Engineer: The target is DNA polymerase III subunit theta from Dickeya: MYNIAEKTEDERNKINVDLAASGVAYRERLNIPVIPKDIEEKQPEYLKTYFRERLEHYRQVSKTLPKADSPEYASMRDDVPPSK

The starting design is a 118-residue nanobody, numbered sequentially along its chain: QVQLQESGGGLVQAGGSLRLSCAGSGRTDLIYIMAWFRQAPGKEREFVSSIHTALGITVYRDSVKGRFTIARDNAANAVYLQMNSLKPEDTAVYYCAALLLRSTGYYWGQGTQVTVSS

Computed backbone of the complex, before any changes:
């Protein structure tokens, strides 16, 4: 059994990987430049396979958001406000 | 799981403004996207705006871009939708929604009515 401290650290690491993967999928959906391999390389080695698996999960979930290449985003319009 | 509660809806004249709030409770630490959807009578629920909680990147449907602003207050575990230059076409029930890490579906609030009179 994991002690609470070890479980918390591993859980935090996995949450950070999930968050990174969700960010890649979100940028991809919005056609904002991102290189998934560059983000994967920043993850802890033992979690790189987990990153790839979670990225595919978040790619599927992000289909519920507007796609950047839809007709309303086909032109070079400022359809996404700058992030802060 | 999370619970979401919208507030700030009401009746307003065209050209006016409203600010919607969505307060979250529960596992709000897992929320990675906060979003607003709306549904007018007889129509499908439609996306209005979203924000990625870590990236801060926002997106808006075309019809509200430049008029609506989504913002998150991390300290309050809340998201806001500032709605300016309101039009009768914006009349709808507005729903707050959240996507949580490792989950596949939205968690939904109960909705708040926005009515824009001409």
């Amino acid at each position: 059994m994991y002690n609470i401290a070890e479980k918390t650290e591993d859980e935090r690491n996995k949450i950070n990987v999930d968050l990174a993967a969700s960010g890649v999928a979100y940028r991809e959906r919005l056609n904002i430049p991102v290189i998934p391999k560059d983000i994967e390389e920043k993850q802890p080695e033992y979690l790189k396979t987990y990153f790839r698996e979670r990225l595919e999960h978040y790619r599927q979930v992000s289909k519920t958001l507007p796609k950047a290449d839809s007709p309303e985003y086909a032109s070079m319009r400022d359809d996404v406000p700058p992030s802060k | 799981q999370v619970q979401l509660q919208e507030s700030g809806g009401g009746l307003v004249q065209a050209g006016g403004s409203l600010r919607l709030s969505c307060a979250g409770s529960g596992r709000t630490d897992l929320i990675y996207i906060m979003a607003w959807f709306r549904q007018a009578p007889g129509k499908e629920r439609e996306f209005v705006s979203s924000i990625h909680t870590a990236l801060g990147i926002t997106v808006y449907r075309d019809s509200v871009k430049g008029r609506f602003t989504i913002a998150r207050d991390n300290a309050a575990n809340a998201v806001y939708l500032q709605m300016n230059s309101l039009k009768p076409e914006d009349t709808a029930v507005y729903y707050c929604a959240a996507l949580l890490l490792r989950s596949t579906g939205y968690y939904w609030g109960q909705g708040t009515q926005v009515t824009v009179s001409s």

How does it sit?

Analyst: Mostly against the target's helices. Binder Ile33, Ser50, His52 and Ile57 gather around target Tyr26, while Arg102 in the binder's CDR3 pairs with target Glu11 and Asp18. All structures and binding effects here are computed predictions, not measurements. Each variant edits the best design so far, and the contact partners named belong to the target.

Engineer: In CDR2, His52 hydrogen-bonds to Ser22 and rests against Gly23 and Tyr26. Following p.His52Val, how does binding compare?

Analyst: It is predicted to be far worse. No reliable pose emerges, perhaps because a short, branched side chain cannot replace the ring.

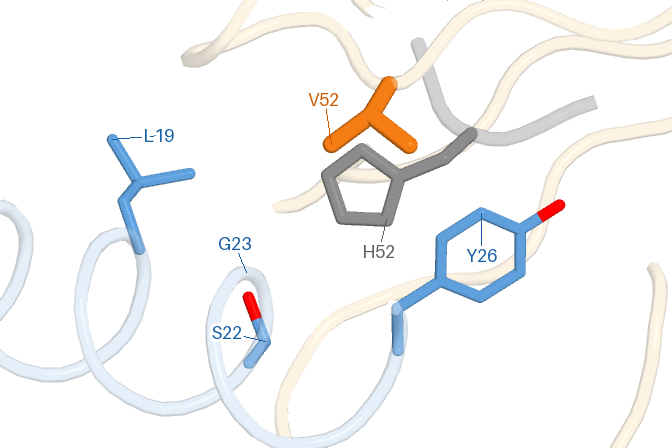
The p.His52Val site, with the old side chain gray, the new one orange, and target Leu19, Ser22, Gly23 and Tyr26 blue. The close-ups each come from a single predicted structure, whose polar contacts are dashed; the description keeps to bonds found in a majority of the models.

Engineer: Thr104 in CDR3 grazes His57 and Val61. Does p.Thr104Tyr help or hurt?

Analyst: Neither, by prediction. In a shifted pose, tyrosine lies against both and hydrogen-bonds to His57, yet the added contacts bring no clear gain. Threonine stays.

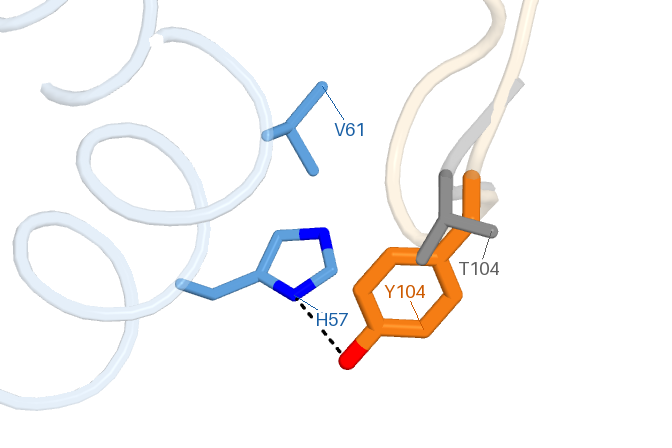
The p.Thr104Tyr site with target His57 and Val61.

Engineer: Gly56 has no stable contact, and Ser103 makes a backbone hydrogen bond with His57. True or false: p.Gly56Glu with p.Ser103Asp would outperform the starting design.

Analyst: False, they are predicted to tie, so neither edit is kept. The pose moves, but Glu56 finds no partner and Asp103 retains the backbone bond, which probably needs no particular side chain.

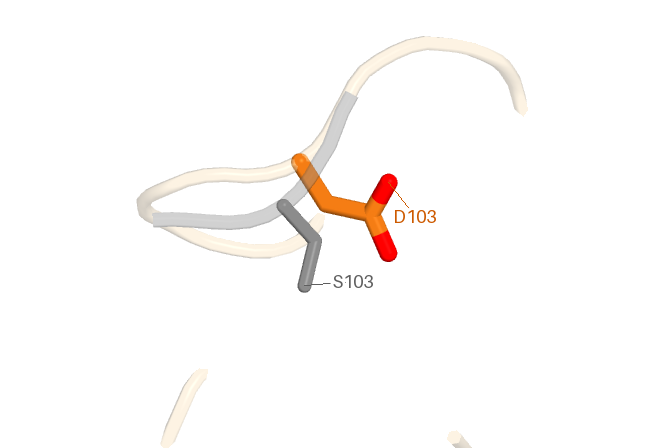
The binder's p.Ser103Asp site.

Engineer: Leu99 in CDR3 leans on Val61. Would p.Leu99Val be worth keeping?

Analyst: Not especially; predicted binding barely changes. The pose shifts and valine only brushes Val61 and Leu65, suggesting this packing contributes little.

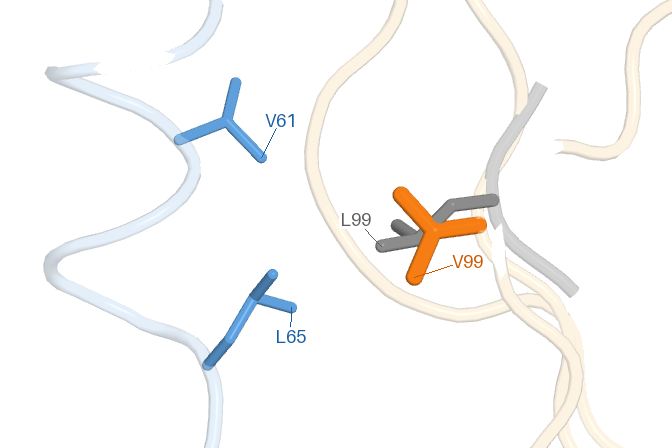
The p.Leu99Val site with target Val61 and Leu65.

Engineer: Back to His52, against Ser22, Gly23 and Tyr26. How does p.His52Phe compare, together with p.Gly105Ser at a position without steady contact?

Analyst: Predicted binding is comparable, so the starting design stands. In an altered pose, Phe52 loses the hydrogen bond but covers those residues and Leu19, while Ser105 stays unengaged. Given valine's result, a flat ring seems more important here than the bond.

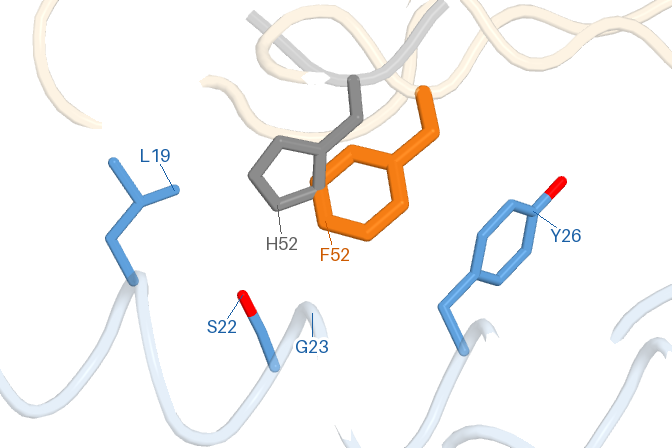
The p.His52Phe site with target Leu19, Ser22, Gly23 and Tyr26.

Engineer: Tyr106 in CDR3 lies against Thr64 and hydrogen-bonds to it. Does p.Tyr106Leu help or hurt?

Analyst: It hurts predicted binding. The pose shifts, with Leu106 meeting Leu65 and binder Phe47 reaching Tyr73. These contacts apparently cannot replace tyrosine's ring and hydroxyl.

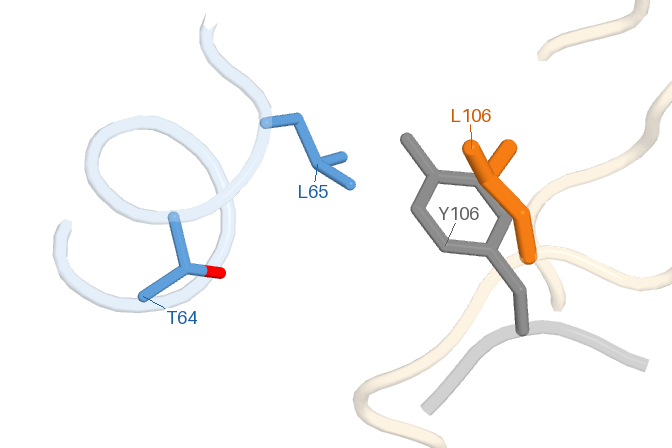
The p.Tyr106Leu site with target Thr64 and Leu65.

Engineer: Thr58 in CDR2 skims Tyr26, and Tyr106 still holds Thr64. True or false: p.Thr58Asn with p.Tyr106Thr would outperform the starting design.

Analyst: False, it is predicted to underperform. Neither new residue holds a contact, and binder Leu99 leaves Val61 as the pose moves. Losing tyrosine is a plausible cause, though the edits are not separated.

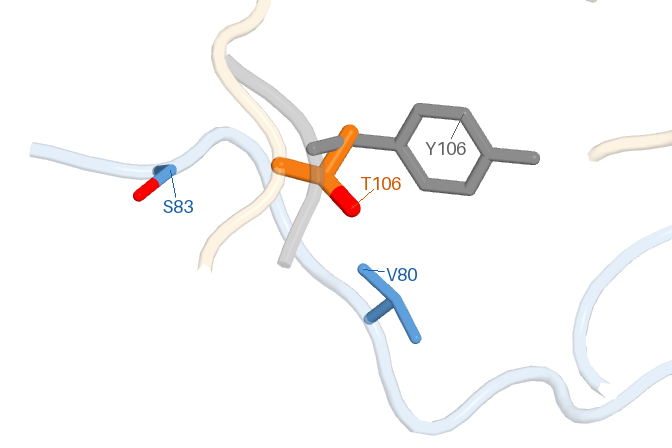
The p.Tyr106Thr site with target Val80 and Ser83.

Engineer: Binder Leu30 in CDR1 touches Ile15. Would p.Leu30Tyr be worth keeping?

Analyst: Yes, predicted binding improves, making this the best design so far. Tyr30 keeps Ile15, reaches Lys7 and hydrogen-bonds to Glu11, while binder Asp29 gains a salt bridge with Lys7. A ring with a polar tip likely suits this partly greasy, partly charged patch.

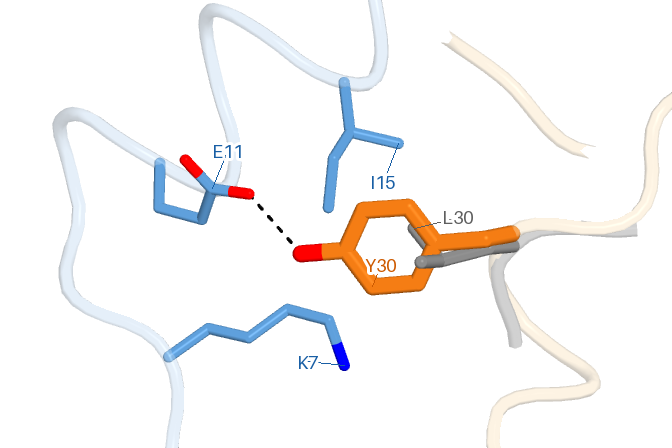
The p.Leu30Tyr site with target Lys7, Glu11 and Ile15.

Engineer: Arg102 forms salt bridges with Glu11 and Asp18, a hydrogen bond with Tyr50 and a backbone bond with Tyr58. Following p.Arg102Trp, how does the binder compare?

Analyst: It is predicted to bind worse. Tryptophan merely brushes Arg54 and His57, and binder Tyr30 loses its bond to Glu11. Bulk seems no substitute for positive charge beside these acids.

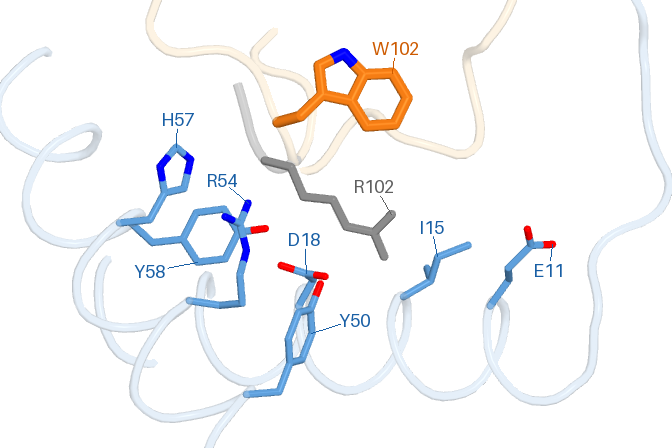
The p.Arg102Trp site with target Glu11, Asp18, Tyr50, Arg54 and His57.

Engineer: Ile33 in CDR1 rests on Tyr26, and Arg102 bridges those acids. Does p.Ile33Val with p.Arg102Thr help or hurt?

Analyst: It hurts greatly, by prediction. Val33 still meets Tyr26, but Thr102 has no stable partner, the pose shifts, and binder Tyr30 loses its contacts. Arginine may help position CDR1, though this pair cannot establish that.

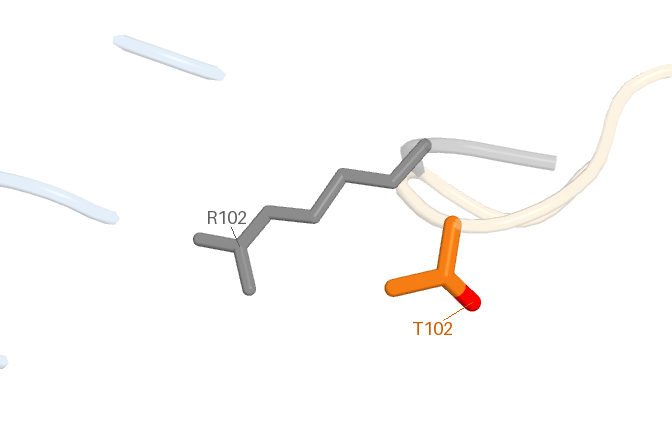
The binder's p.Arg102Thr site.

Engineer: Val59 in CDR2 touches target Leu30 and Tyr73, and Ser103 has its backbone bond with His57. True or false: p.Val59His with p.Ser103Glu would outperform the best design so far.

Analyst: True, it is predicted to, and both edits carry forward. His59 sits against target Leu30 and Ala68, while Glu103 preserves the backbone bond. Histidine may fit the target's loop better, but neither edit can be credited alone.

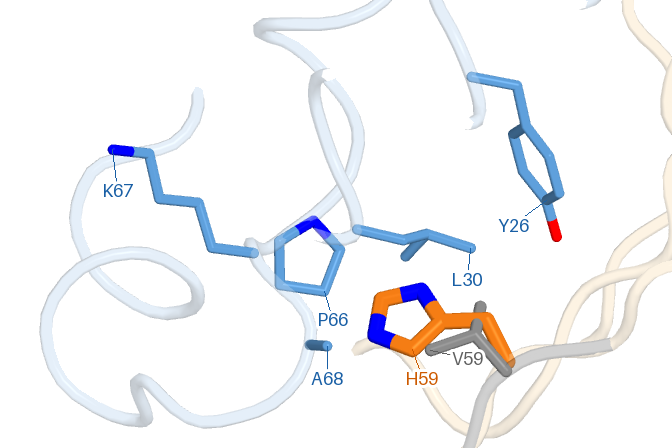
The p.Val59His site with target Leu30, Pro66, Lys67 and Ala68.

Engineer: Binder Arg27 in CDR1 has no lasting contact. How does binding compare after p.Arg27Ile?

Analyst: It is predicted to be far worse. Ile27 grazes Tyr2, and the pose changes: binder Tyr30 trades Ile15 for Leu19, and binder Arg102 and Glu103 lose their bonds to Tyr50 and His57, respectively. Direct contacts at position 27 do not explain this; arginine might support the loop's shape.

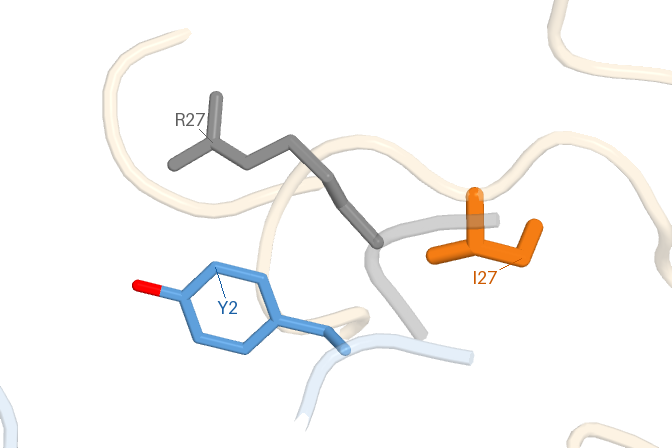
The p.Arg27Ile site with target Tyr2.

Engineer: Tyr30 engages Lys7, Glu11 and Ile15, while Tyr106 hydrogen-bonds to Thr64. Does p.Tyr30Phe with p.Tyr106Ser help or hurt?

Analyst: It hurts predicted binding badly. In the shifted pose, Phe30 has no steady contact, Ser106 scarcely reaches Thr64, and binder Glu103 loses its backbone bond. The missing hydroxyl at 30 and missing ring at 106 could both contribute.

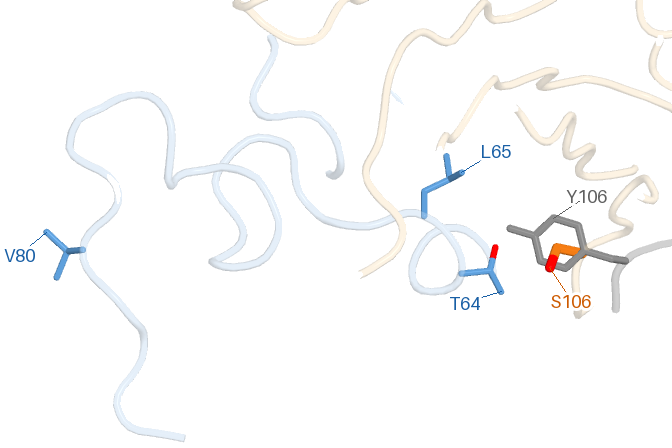
The p.Tyr106Ser site with target Thr64, Leu65 and Val80.

Engineer: Gly26 in CDR1 has no regular partner, while Arg102 holds Glu11 and Asp18. True or false: p.Gly26Phe with p.Arg102Gln would outperform the best design so far.

Analyst: False, it is predicted to fall far short, with no dependable pose. Neutral glutamine cannot form salt bridges, and replacing glycine might strain CDR1.

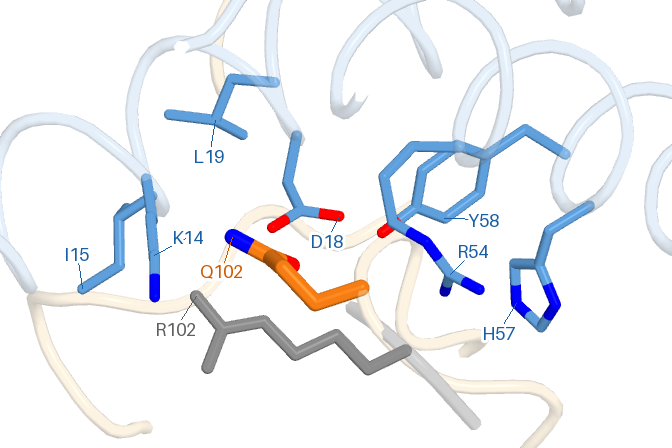
The p.Arg102Gln edit overlaid on the earlier pose, with target Lys14, Asp18, Arg54 and Tyr58.

Engineer: Ile33 lies against Tyr26, and Ser50 in CDR2 hydrogen-bonds to it. Would p.Ile33Tyr with p.Ser50Asp be worth keeping?

Analyst: Yes, modelled binding improves, and both join the best design so far. Tyr33 spans Tyr26 and Leu65, while Asp50 bonds to Tyr26 and adds a salt bridge with Arg29. Binder His59 gains a bond to the Lys67 backbone, though binder Leu99 leaves Val61. Broader packing and charge pairing may both help.

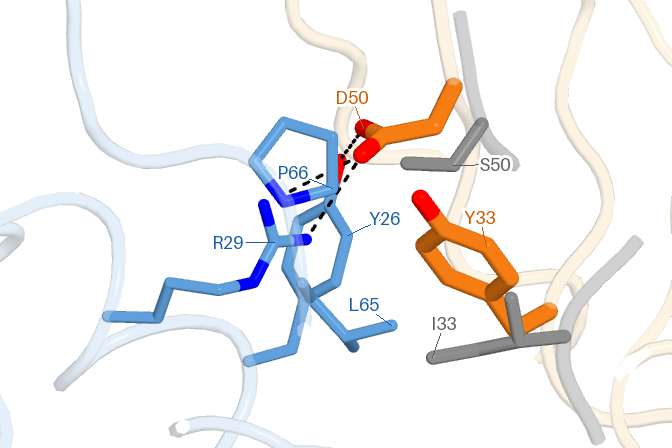
The p.Ile33Tyr and p.Ser50Asp sites with target Tyr26, Arg29, Leu65 and Pro66.

Engineer: His52 now bonds to Ser22 and the Gly23 backbone, and Leu101 in CDR3 nestles against Asp18, Leu19 and Tyr58. Following p.His52Thr with p.Leu101Lys, how does binding compare?

Analyst: It is predicted to be far worse, and no pose is trustworthy. Threonine lacks a ring, as valine does, and lysine may be costly to bury even near Asp18.

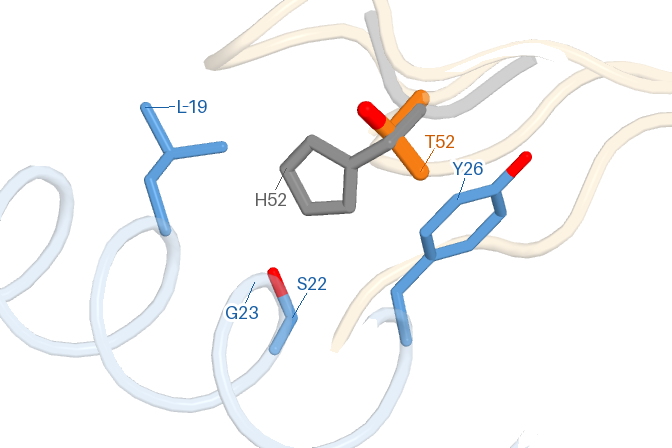
The p.His52Thr edit overlaid on the earlier pose, with target Leu19, Ser22, Gly23 and Tyr26.

Engineer: Asp29 pairs with Lys7, and Tyr106 now rests on Leu65. Does p.Asp29Tyr with p.Tyr106Trp help or hurt?

Analyst: It hurts, by prediction. Tyr29 meets Ile15 and Trp106 keeps Leu65, but the salt bridge goes and binder Thr104 loses its packing against Val61. Larger rings apparently do not repay those losses.

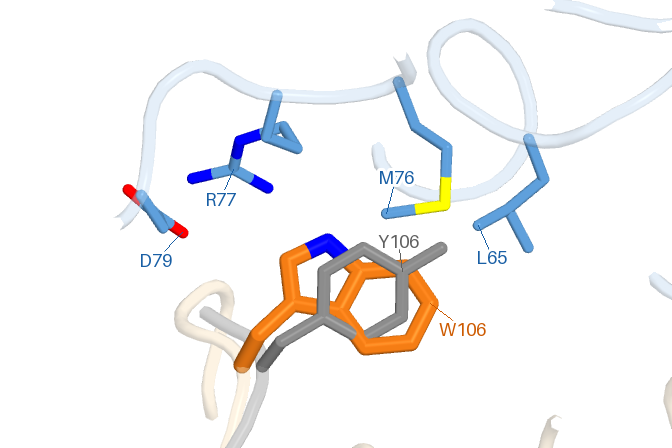
The p.Tyr106Trp site with target Leu65, Met76, Arg77 and Asp79.

Engineer: His59 contacts target Leu30, Pro66 and the Lys67 backbone, and Arg102 bridges both acids. True or false: p.His59Tyr with p.Arg102Lys would outperform the best design so far.

Analyst: False, it is expected to underperform. Tyr59 trades Pro66 for Ala68, and binder Ala54 leaves Leu19. Lys102 retains Asp18, Tyr50 and Tyr58 but misses Glu11. Arginine's broad charged tip may be needed to span both acids, although the other edit could also matter.

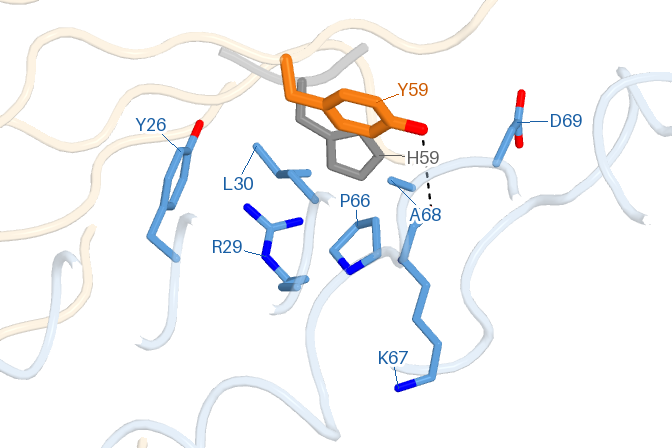
The p.His59Tyr site with target Leu30, Pro66, Lys67 and Ala68.

Engineer: With Asp29 still paired to Lys7 and His59 bonded to Lys67, would p.Asp29Glu with p.His59Pro be worth keeping?

Analyst: No, predicted binding declines sharply. Glu29 loses the salt bridge, and Pro59 touches target Leu30 and Tyr73 without the hydrogen bond. The pose shifts, and binder Tyr30, Thr104 and Tyr106 each lose packing. Proline may distort the backbone, and glutamate may misplace the charge.

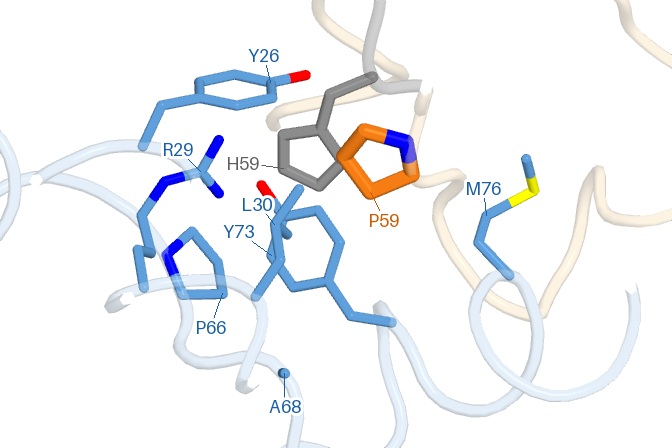
The p.His59Pro site with target Leu30, Pro66, Ala68 and Tyr73.

Engineer: Which design is best overall?

Analyst: The one carrying p.Leu30Tyr, p.Ile33Tyr, p.Ser50Asp, p.Val59His and p.Ser103Glu. It has a confidently modelled interface and is predicted to bind far better than the start: QVQLQESGGGLVQAGGSLRLSCAGSGRTDYIYYMAWFRQAPGKEREFVSDIHTALGITHYRDSVKGRFTIARDNAANAVYLQMNSLKPEDTAVYYCAALLLRETGYYWGQGTQVTVSS

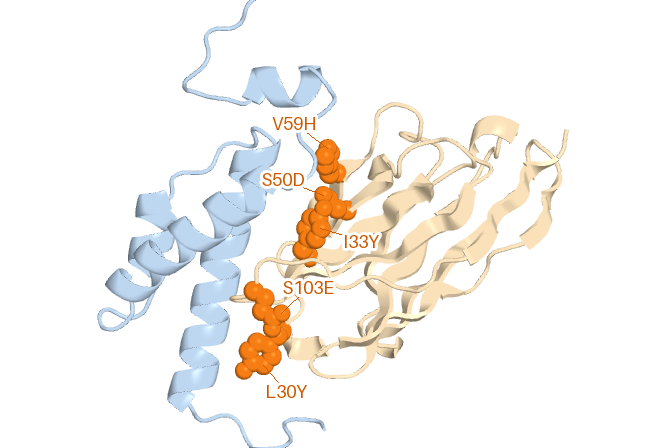
The final complex, with the target pale blue, the binder pale orange and the changed side chains as orange spheres.

Engineer: What does this target want from a binder?

Analyst: The predictions favor arginine at binder position 102, spanning target Glu11 and Asp18, and a flat ring at 52, against target Ser22, Gly23 and Tyr26. They favor tyrosine at 30 for the mixed patch around target Ile15, and at 106 beside target Thr64 and Leu65. Binder Tyr33 with Asp50, surrounding target Tyr26 and reaching Arg29, is supported only as a pair, as is His59 with Glu103. Binder Asp29 and Leu101 supply a salt bridge and hydrophobic packing, though neither is tested alone.

The predictions argue against small branched residues at 52, replacing Arg102 or Tyr106, and, less certainly, proline at 59. They also favor keeping binder Arg27, which appears to matter despite having no steady contact with the target.